# Tuning a nanobody against a Spirochaetaceae transcriptional regulator

The surface this nanobody covers on its target, a transcriptional regulator from Spirochaetaceae, is a stretch of β-strands bordered by helices and loops. Tyrosines and leucines lie among both basic and acidic side chains.

Target sequence: MVQRFYFIEENEEIAGVYMDREIAREEAVYLKEDHPLDHFKLYSLTMAELENYPDEFDFAEDAGLVQHI

Starting nanobody: QVQLQESGGGLVQAGGSLRLSCAASGNTFIINIMGWYRQAPGKERELVASITSGGSTNYADSVKGRFTISRDNAKNTVYLQMNSLKPEDTAVYYCAADTVYDRATGSLIRPTADYWGQGTQVTVSS

Structure prediction before any mutation:
Amino acid sequence: MVQRFYFIEENEEIAGVYMDREIAREEAVYLKEDHPLDHFKLYSLTMAELENYPDEFDFAEDAGLVQHI
Amino acid sequence: QVQLQESGGGLVQAGGSLRLSCAASGNTFIINIMGWYRQAPGKERELVASITSGGSTNYADSVKGRFTISRDNAKNTVYLQMNSLKPEDTAVYYCAADTVYDRATGSLIRPTADYWGQGTQVTVSS
């Protein structure tokens, strides 16, 4: 299985990372309800792709989902 | 909670042009990528073009240089401008939208998207 990480971006800054697509979608709906004027995006990266995205990697590492090798 | 409505299909002679439109309604703030797939009789559905909410585009090799995807963020509508049409472009064209895309590729994650239109027939005669 390909490991995939789902990111929520709020006003062009990373606001969350998740490993489950449906959890990420549900959280984005809740965040939009709480912050209706903010702009939200959902996107994903695989573990292999994440190595080329240092800001996303660092966010996921701070969240305890990945480790530096 | 998202509905997609295609328009603009039809019959056109080879070398001609068509413009497809797809309007999204409902909870459109959760849509982060929209695109067009097509399916010809006896073939698998294939991605034609996609565009992310940030404006990044992706095209199938078979349509590069001939088709242009664009979008109107205020209307939650995407367009597919199809120029230099060939008989092999004949297919049912489906609008698709998804909540999540792969940022590295700019593409839908799965062979199927979360939301689909009903399809519009494009027929290119020789």

Every structure and change in binding described here is predicted by computation, and none is measured. Residues are numbered sequentially along each chain, not by an antibody scheme. All mutations are in the nanobody, and each mutant is built from and compared with the incumbent, the best design so far.

## 1. What do N32D and V100E do together?

Predicted affinity is lower, so the starting design stays. Originally, V100 in CDR3 rests against the target's strand residues Y6, L42, Y43 and S44, while N32 in CDR1 grazes F40, K41 and L42. The mutant cannot be placed reliably on the target. Burying a carboxylate in this largely hydrophobic patch is plausibly costly, but neither mutation can be blamed alone.

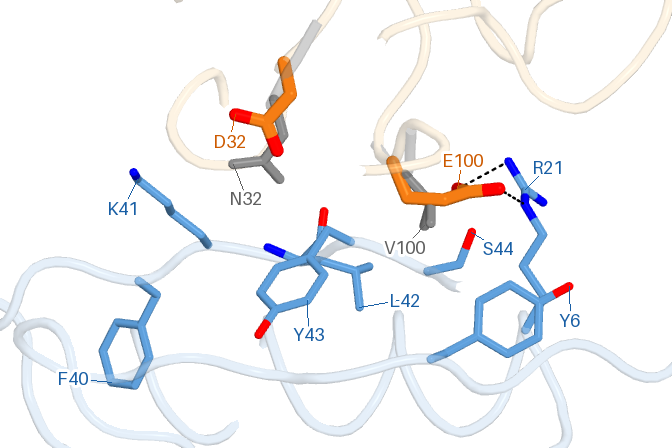
V100E and N32D near target Y6, R21 and F40 through S44, with old side chains gray, new ones orange and target residues blue. In every panel, a dashed line is a polar contact in that particular model; some don't hold up in repeat predictions, and the text doesn't count them.

## 2. How does the pair G106N and R110G fare?

It is expected to enhance affinity, and both mutations carry forward. In CDR3, R110 sits near the target's R21, whereas glycine makes no lasting contact. Position 106 has none before or after. Relief of repulsion between positive charges is a reasonable explanation, though the mutations are not tested separately.

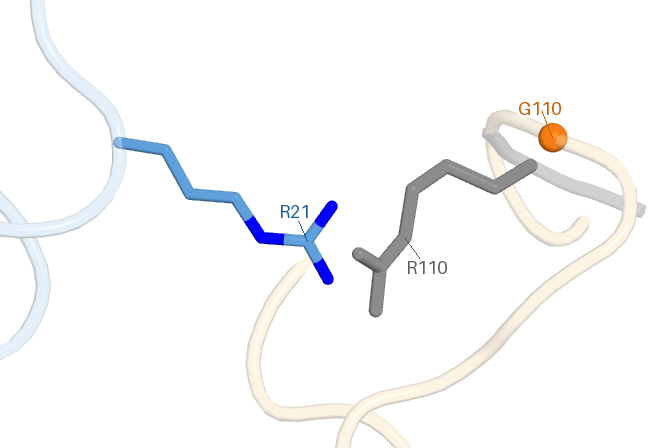
R110G beside target R21.

## 3. What follows from D114S?

Predicted affinity is about the same, and D114 stays. This CDR3 aspartate forms salt bridges with R21 and R25 on a target helix, while serine only brushes R21. The contacts do not explain why that loss costs so little.

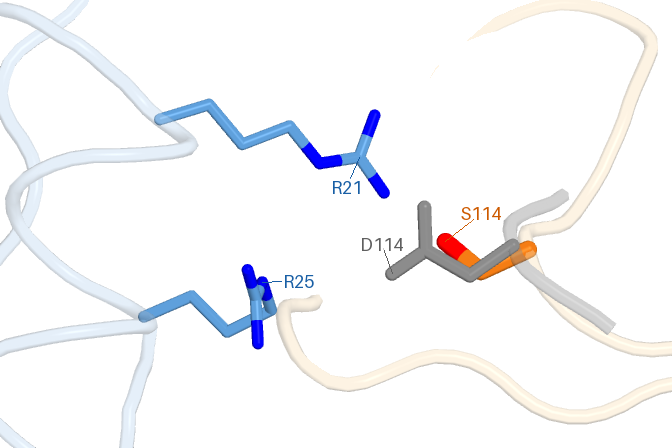
D114S with target R21 and R25.

## 4. What happens with F29Y and V100P?

The mutant scores below the incumbent and is dropped. F29 in CDR1 lies against the target's helical V29 and K32, but tyrosine keeps only K32. Proline retains valine's target neighbours, now Y6, R21, L42 and Y43, and adds S44. The nanobody's T99 also gains a backbone hydrogen bond to target R25. Lost CDR1 packing or proline's backbone constraint may outweigh these additions.

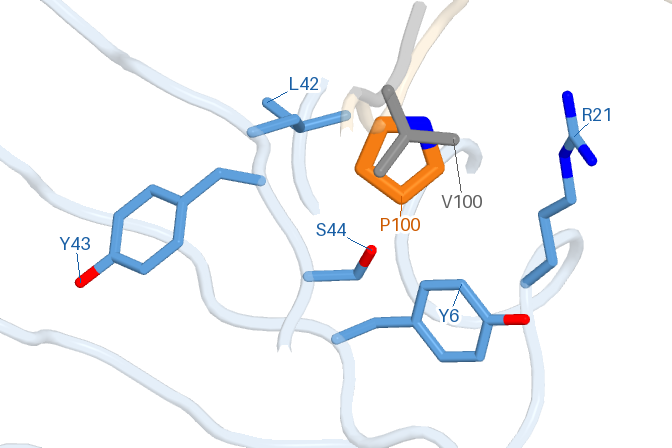
V100P among target Y6, R21, L42, Y43 and S44.

## 5. Where do N32L and P111N leave the design?

The predicted effect is negative, so neither is kept. Leucine settles against target K41 and L42, which asparagine only skims, and position 111 in CDR3 has no steady contact either way. Elsewhere, the nanobody's Y101 gains a backbone hydrogen bond with L42 but loses one to S44, and its A104 loses contact with Y53. Either mutation might be shifting CDR3 unfavourably.

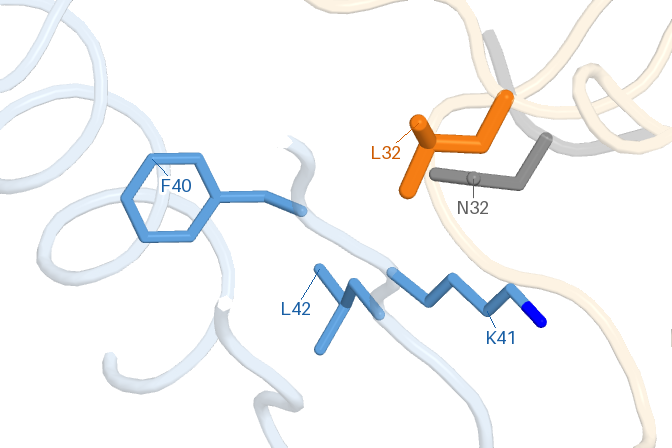
N32L beside target F40, K41 and L42.

## 6. What is the effect of T99S?

Predicted affinity is higher, making this the incumbent. Threonine in CDR3 both lies against target R25 and hydrogen bonds to it, whereas serine keeps only the packing in this model. Removing a methyl group may ease the loop's fit, but the contacts alone do not account for the gain.

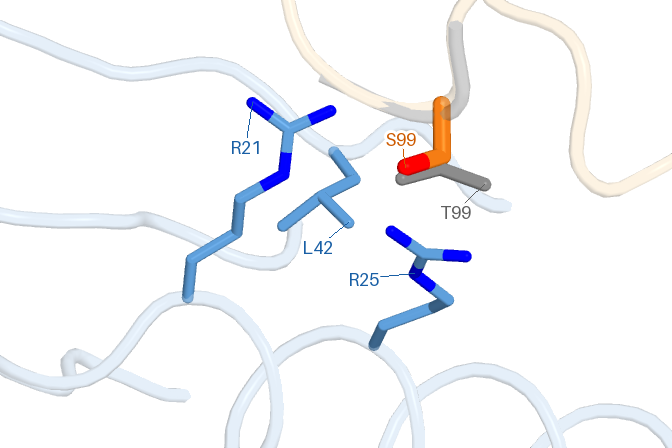
T99S with target R21, R25 and L42.

## 7. How does A104G compare?

It scores about level with the incumbent and is not adopted. Alanine in CDR3 rests on target E49 and Y53, while glycine only grazes these, S44 and L45. The nanobody's neighbouring R103 gains a salt bridge with E9 and a backbone hydrogen bond to Y53, perhaps offsetting the lost packing.

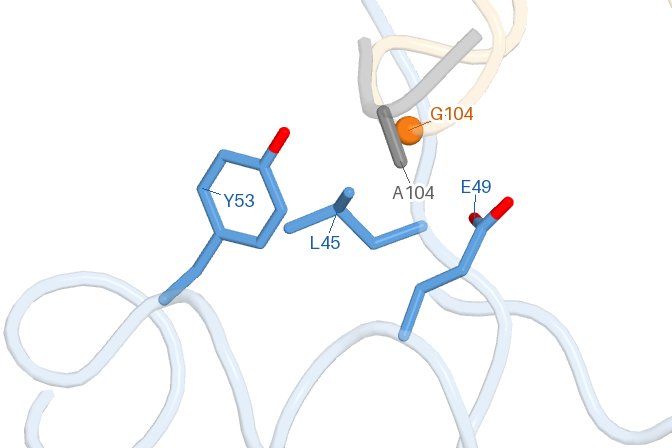
A104G near target L45, E49 and Y53.

## 8. What does V100I do?

It is expected to reduce affinity, so valine remains. Both side chains contact target Y6, R21, L42 and Y43, so the partners offer no explanation. The site may have little room for an extra carbon. A preference for valine's shape and apolar character would also fit the glutamate and proline mutants, though each carries another mutation.

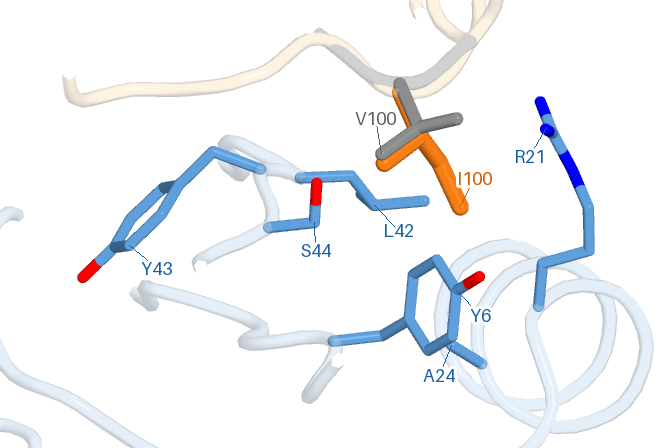
V100I among target Y6, R21, A24, L42, Y43 and S44.

## 9. What comes of Y101V?

The mutant scores below the incumbent and is set aside. Y101 in CDR3 lies against target Y43 and hydrogen bonds with S44. Valine preserves the backbone-to-backbone pairing with S44 but loses the additional bond to that residue and the Y43 contact. The aromatic ring probably supplies packing that a short side chain cannot.

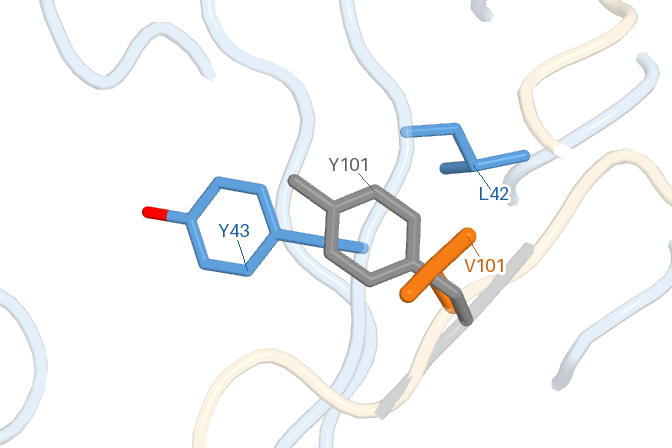
Y101V beside target L42 and Y43.

## 10. How does the design respond to I30Q?

Predicted affinity is essentially unchanged, and I30 stays. Either side chain at this CDR1 position only brushes target V29, suggesting a peripheral site that accepts both polar and apolar residues.

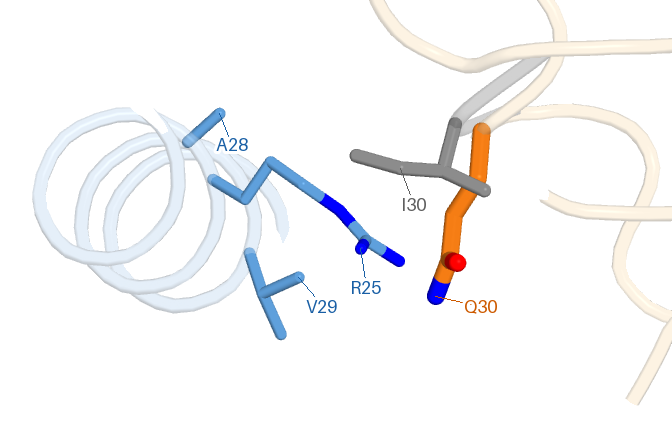
I30Q near target R25, A28 and V29.

## 11. What results from S53Q with S56G?

The predicted effect is positive, and both join the incumbent. Neither CDR2 serine holds a steady contact with the target. The longer glutamine reaches H39 in a target loop and hydrogen bonds to it, while G56 stays unengaged. The nanobody's R103 also gains a salt bridge with E9. These contacts may contribute, but the credit belongs to the pair.

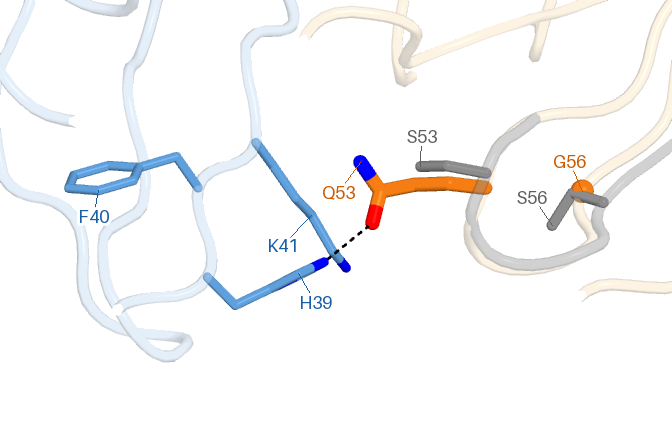
S53Q and S56G with target H39, F40 and K41.

## 12. How does R103S fare?

Predicted affinity is far lower, so arginine stays. R103 in CDR3 lies along target Y43, L45 and Y53, hydrogen bonds to Y43, and forms salt bridges with E9 and E56. Serine keeps the Y43 packing and the backbone pairing with S44, and adds a hydrogen bond to the S44 backbone. It loses the rest, which suggests that arginine's reach and charge matter greatly here.

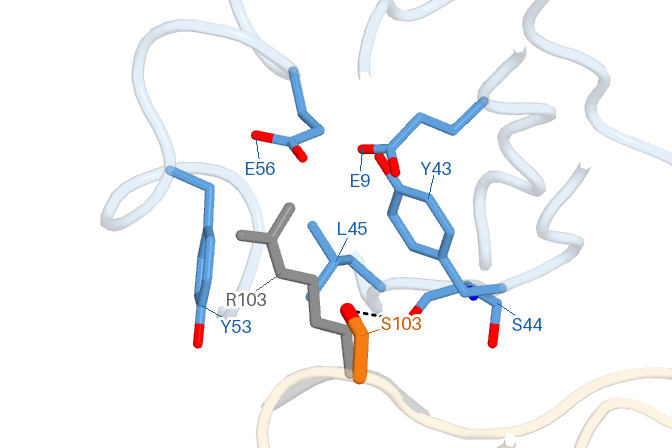
R103S among target E9, Y43, S44, L45, Y53 and E56.

## 13. What happens with D98I?

This mutant scores far below the incumbent and is discarded. D98 in CDR3 forms a salt bridge with target R21, whereas isoleucine finds no stable partner. The hydrogen bond from the nanobody's Q53 to H39 also disappears, so the disturbance may extend beyond the lost charge pair.

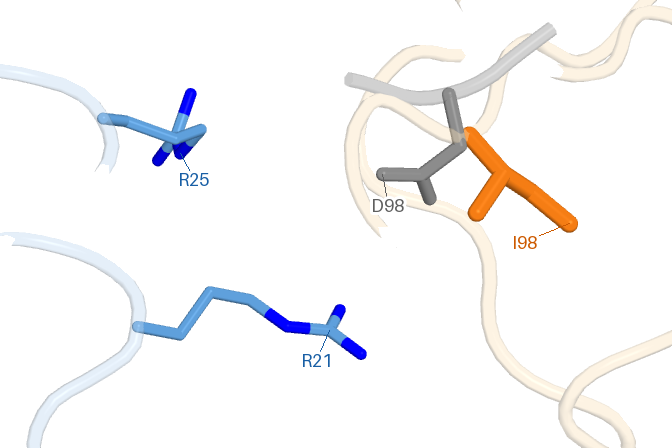
D98I with target R21 and R25.

## 14. What is the effect of D98Q?

It is expected to reduce affinity, and D98 is retained. Glutamine is polar but neutral, and makes only glancing contact with target R21 in place of the salt bridge. Together with isoleucine, this suggests that the position needs negative charge and that polarity alone is insufficient.

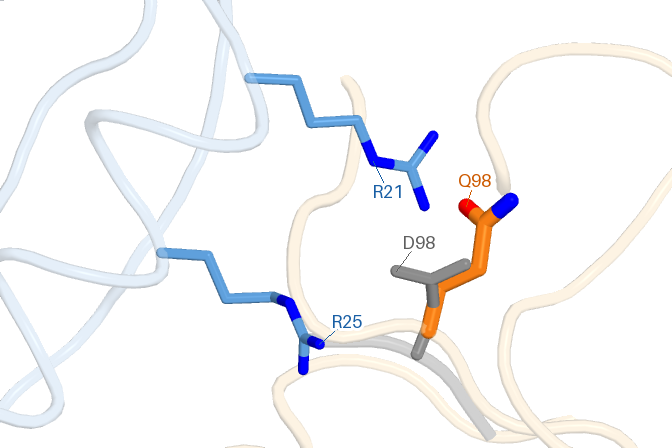
D98Q with target R21 and R25.

## 15. What does I109S do?

The mutant scores above the incumbent and replaces it. Isoleucine in CDR3 rests against R4 on a target strand. Serine keeps that contact and adds a backbone hydrogen bond to R4, possibly because a smaller side chain lets the loop approach more closely.

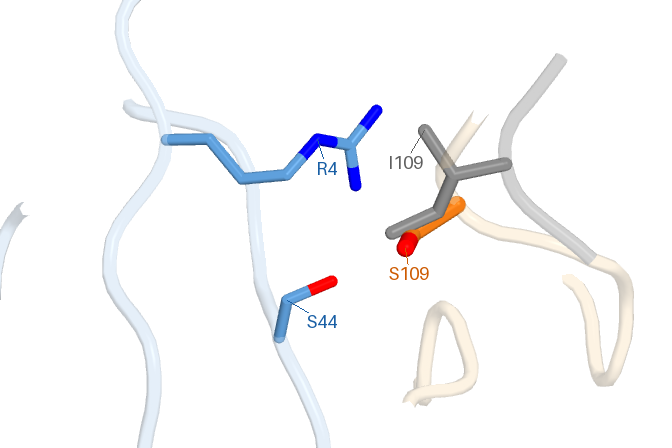
I109S near target R4 and S44.

## 16. How does A104G fare in this incumbent?

The predicted effect is about neutral, and alanine stays. Packing against target E49 and Y53 again gives way to light contact with these, S44 and L45. The nanobody's R103 gains a backbone hydrogen bond to Y53, which may compensate.

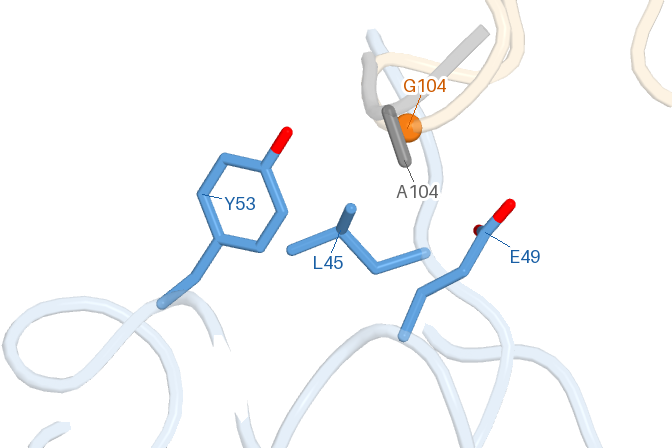
A104G beside target L45, E49 and Y53.

## The resulting design and what the target favours

The best design overall: QVQLQESGGGLVQAGGSLRLSCAASGNTFIINIMGWYRQAPGKERELVASITQGGGTNYADSVKGRFTISRDNAKNTVYLQMNSLKPEDTAVYYCAADSVYDRATNSLSGPTADYWGQGTQVTVSS

It carries S53Q, S56G, T99S, G106N, I109S and R110G, and its predicted affinity is far higher than that of the start. In its confidently modelled interface, the nanobody's S99 hydrogen bonds to target R21 and R25, its Y115 to R25, and its N32 to the L42 backbone. The earlier links to target H39 and E9 are not among the final contacts, so they seem less dependable.

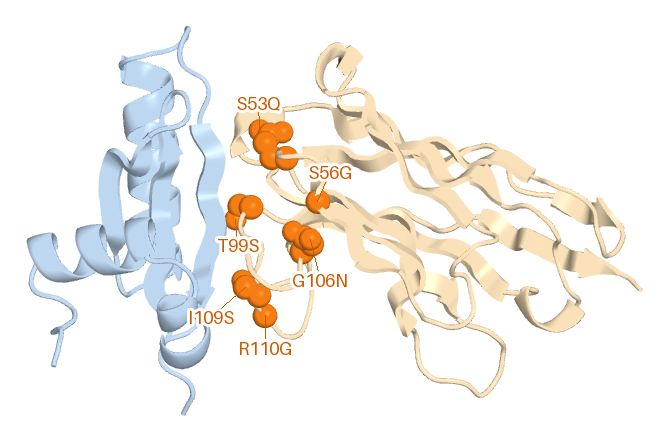
The final complex, with the target pale blue, the nanobody pale orange and side chains that differ from the start as orange spheres.

The predictions favour an interface carried by CDR3, with the backbone of positions 101 and 103 paired to target S44. They favour aspartate at 98 facing R21, compact valine at 100 against Y6, L42 and Y43, and an aromatic ring at 101 on Y43. At 103 they favour arginine, which reaches across Y43, L45 and Y53 to E56. Small serines suit 99 and 109, and Q53 with G56 is favoured as a pair. Nanobody positions 30, 104 and 114 tolerate the substitutions tried.

The predictions argue against removing the charge at 98 or 103, enlarging V100 or losing the ring at 101. Less certainly, because the evidence comes from paired mutations, they also disfavour an acid at 100 and a positive charge near the target's R21.